User: Which surface does this antibody Fv cover on its target, the anti-sigma F factor antagonist from Bacillota?

Target: MLLETEKVDNSLIVKIKGELDLLTAETFRNLVERAITAEKAQHLILDLEHVDFIDSSGLGVILGRYRRIREQGGNMAIVGVKPHVKRVLELAGILGIVKVYHQTEQALQEVN

Starting Fv: VH: EVQLVQSGAEVKKPGASVKVSCKASGYTFTDYNMYWVRQAPGQGLEWIGEIMPLLDLPNFNEKFKSRATLTVDTSTSTAYLELSSLRSEDTAVYYCARTRPESYWGQGTLVTVSS VL: DIQMTQSPSSLSASVGDRVTITCKASQNIDSSLAWFQQKPGKAPKGLIRSASTLYSGVPSRFSGSGSGTDFTLTISSLQPEDFATYYCQQYYDIPFTFGQGTKVEIK

Backbone model:
């Protein structure tokens, strides 16, 4: 798993490449939490375009980040997602609470 | 270690149903997706579907959706594939598999459908 | 459905040979590709995921490359235990689909 972060205004953009599973979920959670705190970010944008696999552990971490952001009054969005990963997110009900956008610029506007 | 142990071979008549079990051990059953794959004699591999045990929610290959049921029993760490309205073309070895983060496969269950 | 086409369907090789197997997808699947090895009477064994990432315990003589539609499995120096059938599989979208297989036989 490779993870890159960028802060734009009050939003943290997190780009993930690889898998969100048991082996990577804790690392993802810790790195995102450190970045939110260090950058004082209010909102979270997950770029899942290059995530090729997600399981129950990855789903739990995404939901945990959603809850964490909502507790501080922020919003969360997803930018980009491969077809199978999207089906898994839909099946888990995540797309009912977190919207998917085609472009980062739109997600940035919508979380503010 | 991680093991997937499947139920024994089955011989069925056309129109019957079969239920194959896959008992998992050596890991937390609900943390990982389970796949089902079959292989007809002398042929390649065909994906049937997947199930996320934590949510008890399956995705199916549309080819099987009307005849296949994927379920789990988390209290026994066991996944099940049930295939109804069997045909001779359903004769195959049926495998359960966990392919992430590492690859583990059951030993396979031969299902023979013959008159 | 996304079709996966392997080449060749079979090949004969000697111990120590470099073996290359190709897999072509009918559409862009990014890097959502796995390779499996299967010996007669046994379940498949995962070799590679995400086009190029080796599963734990897989010997380093195995390597995978490619993205998009064209993928390659390479065995740099064939060993006696490598004579088997090899399958590629896409997991970009359901149904997940396999190539028809490539049988690697002793010359």
């Amino acid at each position: 798993m490779l993870l890159e972060t960028e802060k734009v205004d009050n939003s943290l953009i997190v780009k993930i490449k690889g898998e969100l599973d048991l082996l990577t979920a804790e690392t993802f959670r810790n790195l995102v939490e450190r970045a939110i705190t260090a950058e004082k970010a209010q909102h979270l944008i997950l770029d899942l375009e290059h995530v090729d696999f997600i399981d129950s552990s990855g789903l739990g971490v995404i939901l945990g980040r959603y809850r964490r952001i909502r507790e501080q009054g922020g919003n969360m969005a997803i930018v980009g997602v491969k077809p199978h990963v999207k089906r898994v997110l839909e099946l888990a009900g995540i797309l009912g609470i977190v919207k998917v956008y085609h472009q980062t610029e739109q997600a940035l506007q919508e979380v503010n | 270690e991680v093991q997937l142990v499947q139920s024994g071979a089955e011989v069925k008549k056309p129109g019957a149903s079969v239920k194959v079990s896959c008992k998992a051990s050596g890991y937390t059953f609900t943390d990982y997706n389970m796949y089902w794959v079959r292989q007809a004699p002398g042929q390649g591999l065909e994906w049937i579907g997947e199930i996320m045990p934590l949510l008890d929610l399956p995705n199916f290959n549309e080819k099987f959706k009307s005849r296949a049921t994927l379920t789990v029993d988390t209290s026994t760490s066991t996944a099940y594939l049930e295939l109804s309205s069997l045909r001779s073309e359903d004769t195959a070895v049926y495998y359960c598999a966990r392919t992430r983060p590492e690859s583990y496969w059951g030993q396979g269950t031969l299902v023979t459908v013959s008159s | 459905d996304i079709q996966m086409t392997q080449s060749p369907s079979s090949l004969s090789a000697s111990v120590g040979d470099r073996v290359t197997i190709t897999c072509k997808a009918s559409q862009n699947i990014d890097s959502s590709l796995a390779w499996f090895q299967q010996k007669p009477g046994k379940a498949p064994k995962g070799l590679i995921r995400s086009a190029s990432t080796l599963y734990s315990g897989v010997p380093s003589r195995f390597s995978g490359s490619g993205s998009g539609t064209d993928f390659t499995l390479t065995i740099s120096s064939l060993q006696p235990e490598d004579f088997a059938t090899y399958y590629c599989q896409q997991y970009y979208d359901i149904p997940f689909t396999f190539g028809q297989g490539t049988k690697v036989e002793i010359k």

Advisor: It covers loops carrying acidic E19 and D52 and hydrophobic L22, L23 and F53, along with helical stretches bearing S56, H84, R87 and L91. Antibody residues are marked VH or VL, unmarked ones belong to the target, and numbering is sequential along each chain. All structures and binding outcomes here are computer predictions, not measurements.

User: What does VL S50Y do in CDR-L2?

Advisor: Predicted affinity falls sharply. The serine hydrogen-bonds to E19 and D52, whereas tyrosine lies against K17 and D52 without those bonds. VL Y91 gains a bond to D52, but a rigid ring probably fits poorly here. The starting design remains the running best.

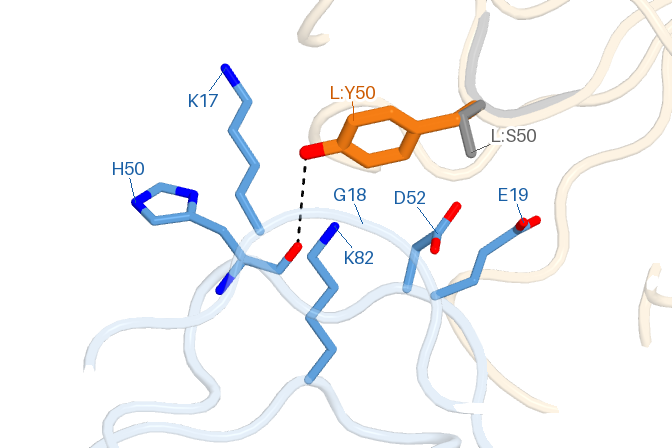
VL S50Y is shown near E19, D52 and K17, with the old side chain gray, the new one orange and target residues blue. These views use one predicted model apiece and draw its polar contacts as dashes; the text counts only contacts that most of the models share.

User: How about VH L57S with VH E102G?

Advisor: The pair is predicted to be helpful and becomes the running best. In CDR-H2, serine only grazes L91, where leucine rested against it. Position VH 102, in CDR-H3, has no lasting target contact either way, and VL S50 loses its bond to E19. These contacts don't explain the gain, and neither mutation can be credited alone.

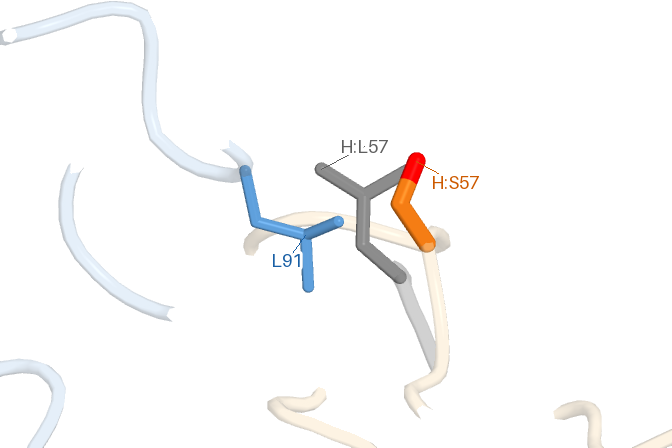
VH L57S is shown beside L91.

User: What if VL F96Y adds a hydroxyl in CDR-L3?

Advisor: It scores far below the running best. Phenylalanine sits against H84, while tyrosine hydrogen-bonds to it and VH E50 loses its own bond to that histidine. The hydroxyl may displace a better partner, a loss that new contacts at R87 and E19 don't offset.

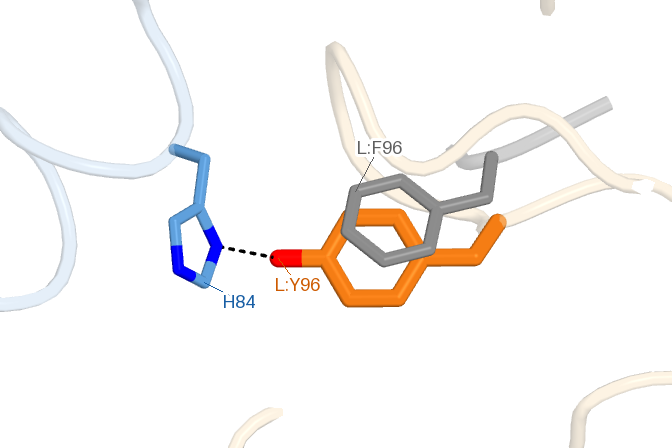
VL F96Y is shown beside H84.

User: And VL Y92I, in the same loop?

Advisor: It is predicted to be harmless, with no gain to carry forward. Isoleucine keeps the tyrosine's contacts with K82 and P83 and its backbone-to-backbone hydrogen bond with H84, so the ring seems dispensable.

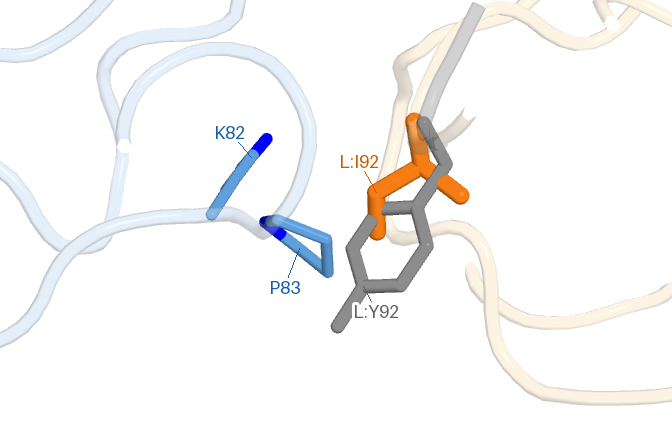
VL Y92I is shown with K82 and P83.

User: What happens with VL S32R and VL R49F together?

Advisor: They are predicted to weaken binding greatly, and the model can no longer place the antibody reliably. The CDR-L1 serine just brushed D52 and K82, and the framework arginine formed a salt bridge with E19. Crowding near K82 or losing that bridge could be responsible, but the two can't be separated.

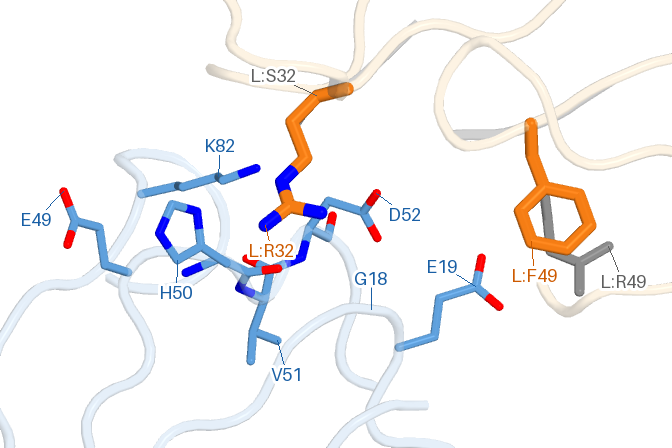
VL S32R and VL R49F are overlaid on the earlier design's pose, near E19, D52 and K82.

User: How does VH N33Q fare in CDR-H1?

Advisor: Predicted affinity rises, making this the running best. Glutamine keeps the asparagine's hydrogen bond to the I54 backbone and trades contact with D55 for F53. Its extra methylene probably lets it reach the aromatic ring while holding that bond. Elsewhere, VL D30 gains a hydrogen bond to H50, and VL S32 gains one to K82.

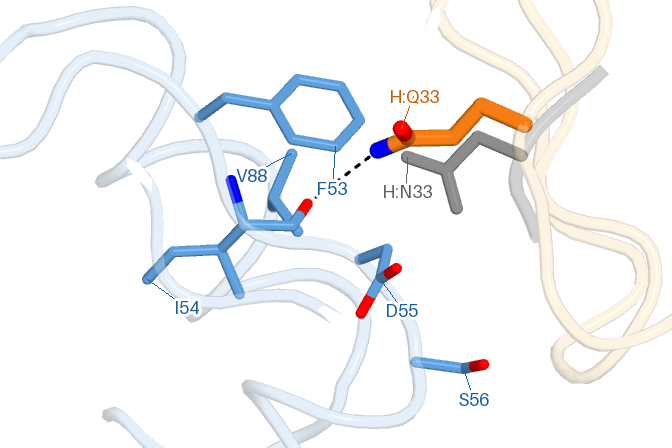
VH N33Q is shown with F53, I54 and D55.

User: What about VH S57T with VH R100D?

Advisor: This design comes out far behind in the prediction, with no dependable binding pose. The serine touched L91, while the CDR-H3 arginine lay against F53 and formed a salt bridge with E19. Repulsion between aspartate and E19 is a plausible cause, though the threonine may contribute.

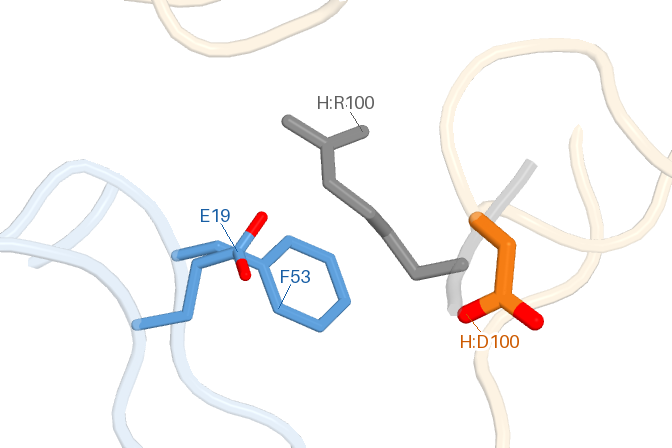
VH R100D is overlaid on the earlier design's pose, near E19 and F53.

User: And VL S50W with VL Y91H?

Advisor: The combination is predicted to be very harmful. Tryptophan gives up the serine's bond to D52, spreads across G18, H50 and D52, and bonds to E19. The CDR-L3 histidine keeps the tyrosine's bond to D52 but loses its packing there. As with VL S50Y, a bulky ring is suspect, although the histidine may share the blame.

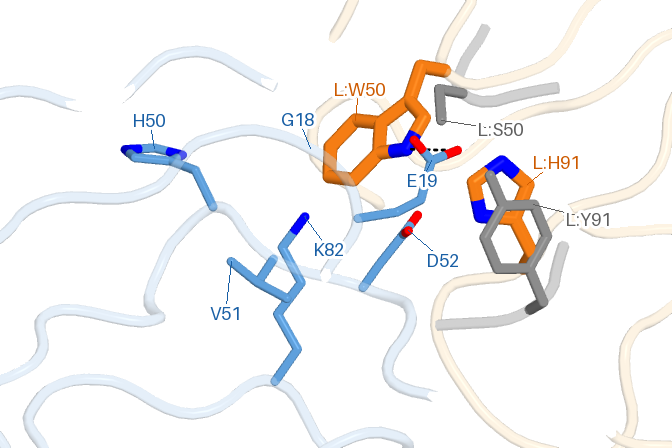
VL S50W and VL Y91H are shown around G18, E19, H50 and D52.

User: What does VH N59Y do in CDR-H2?

Advisor: Predicted affinity holds steady, so the running best stays. Asparagine only skimmed H84, R87 and L91, while tyrosine rests on them and bonds to the R87 backbone. However, VH T30 loses its backbone bond to S56 and VH E50 its packing against H84, which may cancel the benefit.

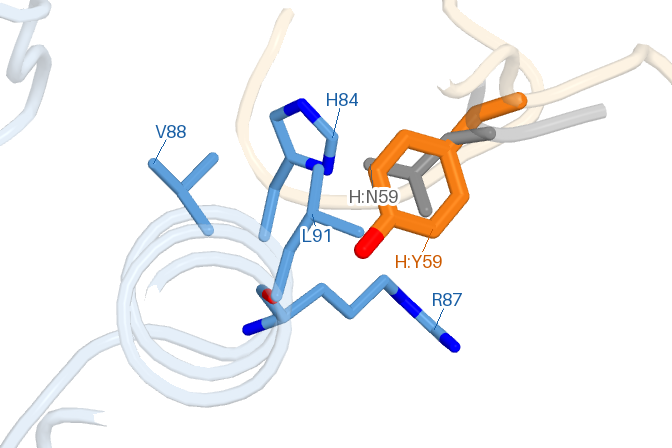
VH N59Y is shown with H84, R87 and L91.

User: How about VL D30G in CDR-L1?

Advisor: It is predicted to weaken binding. Aspartate hydrogen-bonds to H50 and forms a salt bridge with K82, and glycine has no side chain to do either. VL Y91 also loses its bond to D52. A carboxylate appears to suit this spot beside the lysine.

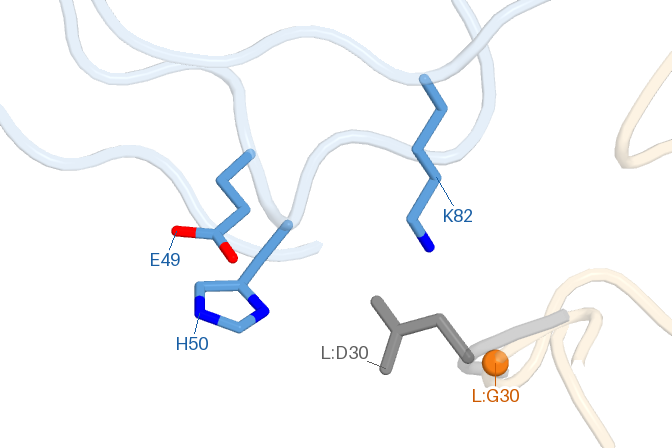
VL D30G is shown near H50 and K82.

User: And VL D93T in CDR-L3?

Advisor: It scores below the running best. Threonine still touches P83 but cannot make the aspartate's salt bridge with R87, and VL I94 also slips off that arginine. VH N59 gains a hydrogen bond to R87, apparently too little to compensate.

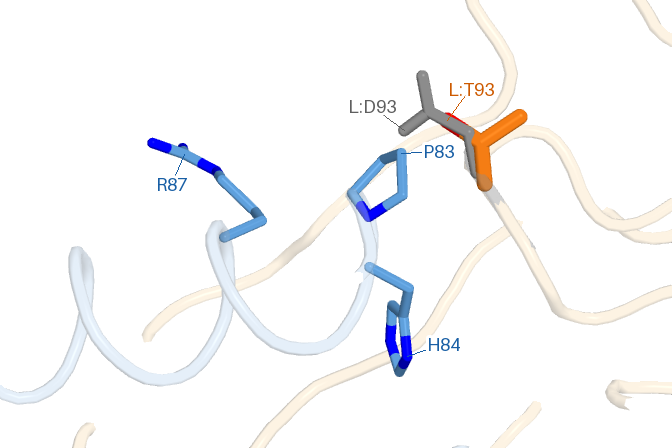
VL D93T is shown with P83 and R87.

User: What happens with VH Y32V in CDR-H1?

Advisor: It comes out ahead in the prediction and becomes the running best. Tyrosine made only glancing contact with L22, whereas valine sits against D55. VH D31 now touches L22 and forms a backbone-to-backbone bond with S56, and VH M52 reaches D55. The smaller side chain probably lets the loop settle closer.

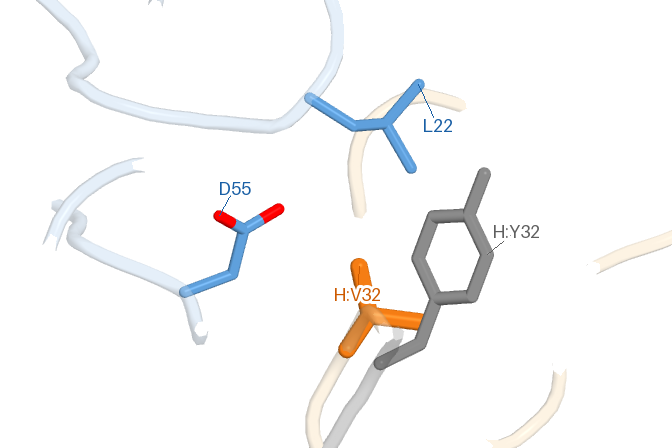
VH Y32V is shown with L22 and D55.

User: What about VH Y35M with VH S57R?

Advisor: The pair scores level with the running best and isn't kept. Methionine loses the tyrosine's faint contact with F53. Arginine touches L91 as serine did and adds a bond to its backbone, with no net benefit from the two changes.

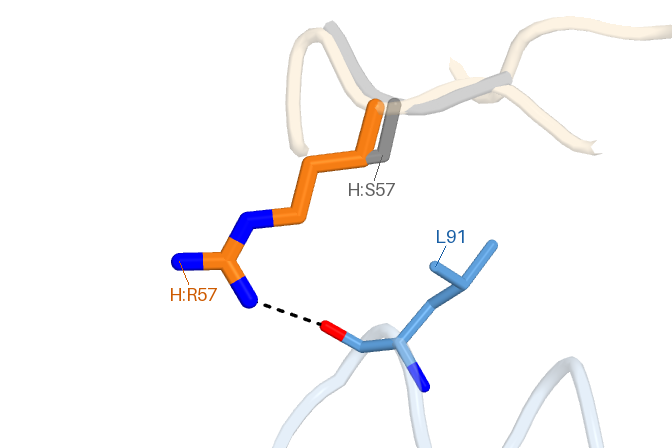
VH S57R is shown beside L91.

User: And VH R100I with VL R49K?

Advisor: Together they are predicted to be harmless, leaving the running best in place. Isoleucine keeps the contact with F53 but loses the arginine's salt bridges to E19 and D52, while lysine preserves the framework bridge to E19. VH P101 also reaches D21. Positive charge at VH 100 thus seems optional in this pairing, though the earlier aspartate may have been repelled.

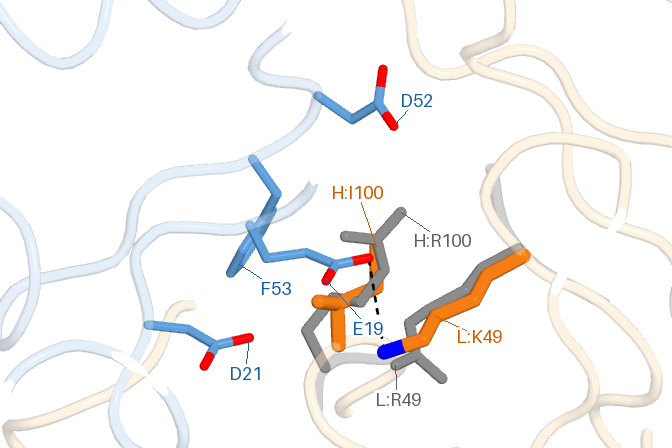
VH R100I and VL R49K are shown with E19, D52 and F53.

User: How does VL I94L fare in CDR-L3?

Advisor: Predicted affinity is essentially unchanged, and the mutation isn't kept. The side chain moves from R87 to H84. VL D93 loses its salt bridge with R87 while VH N59 gains a hydrogen bond there, so losing that bridge may not fully explain the VL D93T result.

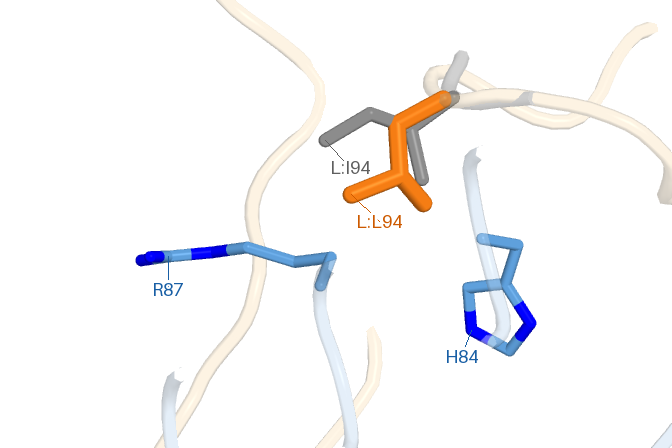
VL I94L is shown with H84 and R87.

User: What about VH Y35F?

Advisor: It comes out even in the prediction, so the running best stands. Phenylalanine meets F53 more fully than tyrosine did, but VH R100 loses its bridge to D52. The hydroxyl seems unnecessary.

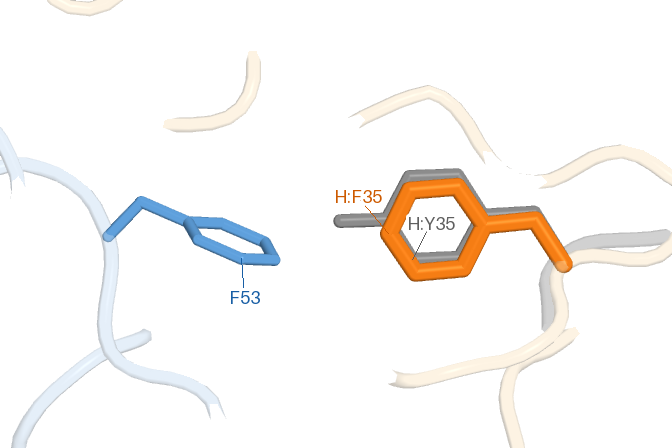
VH Y35F is shown beside F53.

User: And VH P58M with VL S50K?

Advisor: This design scores about the same as the running best and isn't adopted. In CDR-H2, methionine hardly reaches L91, just like proline. Lysine swaps the serine's bond to D52 for one to the H50 backbone, while lying against D52. A flexible, positive chain may fit this acidic patch where rings do not.

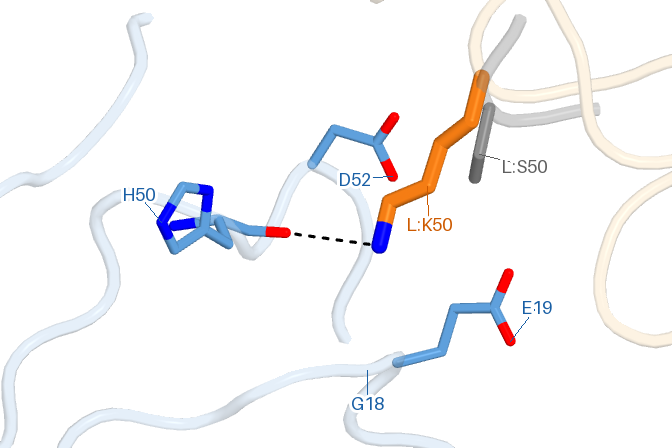
VL S50K is shown with E19, H50 and D52.

User: Which design is best overall?

Advisor: The one carrying VH Y32V, VH N33Q, VH L57S and VH E102G. It scores far above the start in predicted binding, and its interface is modelled with confidence.

Final Fv: VH: EVQLVQSGAEVKKPGASVKVSCKASGYTFTDVQMYWVRQAPGQGLEWIGEIMPLLDSPNFNEKFKSRATLTVDTSTSTAYLELSSLRSEDTAVYYCARTRPGSYWGQGTLVTVSS VL: DIQMTQSPSSLSASVGDRVTITCKASQNIDSSLAWFQQKPGKAPKGLIRSASTLYSGVPSRFSGSGSGTDFTLTISSLQPEDFATYYCQQYYDIPFTFGQGTKVEIK

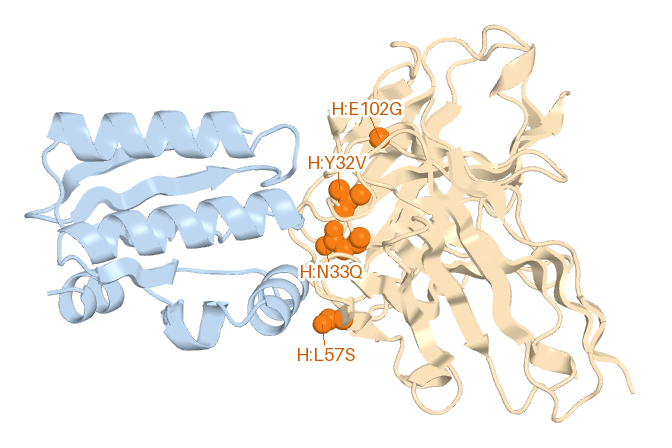
The final complex is shown with the target pale blue, the binder pale orange and the side chains that differ from the start as orange spheres.

User: What does this target want from a binder?

Advisor: Along F53 to S56, the predictions favor a close-fitting CDR-H1, with compact valine at VH 32 and glutamine at VH 33 bonding to the I54 backbone. VH M52 and VH L55 provide hydrophobic cover for V88, L91 and A92. Serine at VH 57 and glycine at VH 102 are favored as a pair.

Around K82 and R87, they favor acidic side chains at VL 30 and VL 93. H84 is best met by phenylalanine at VL 96, a hydrogen bond from VH E50 and the backbone of VL 92. Near E19 and D52, they favor a positive residue at VL 49, a small polar or flexible one at VL 50, and arginine at VH 100, where isoleucine is tolerated alongside VL R49K.

They argue against tyrosine at VL 96 and bulky rings at VL 50. Aspartate at VH 100 and the VL S32R and VL R49F pair also look risky, though those mutations appear only in combinations.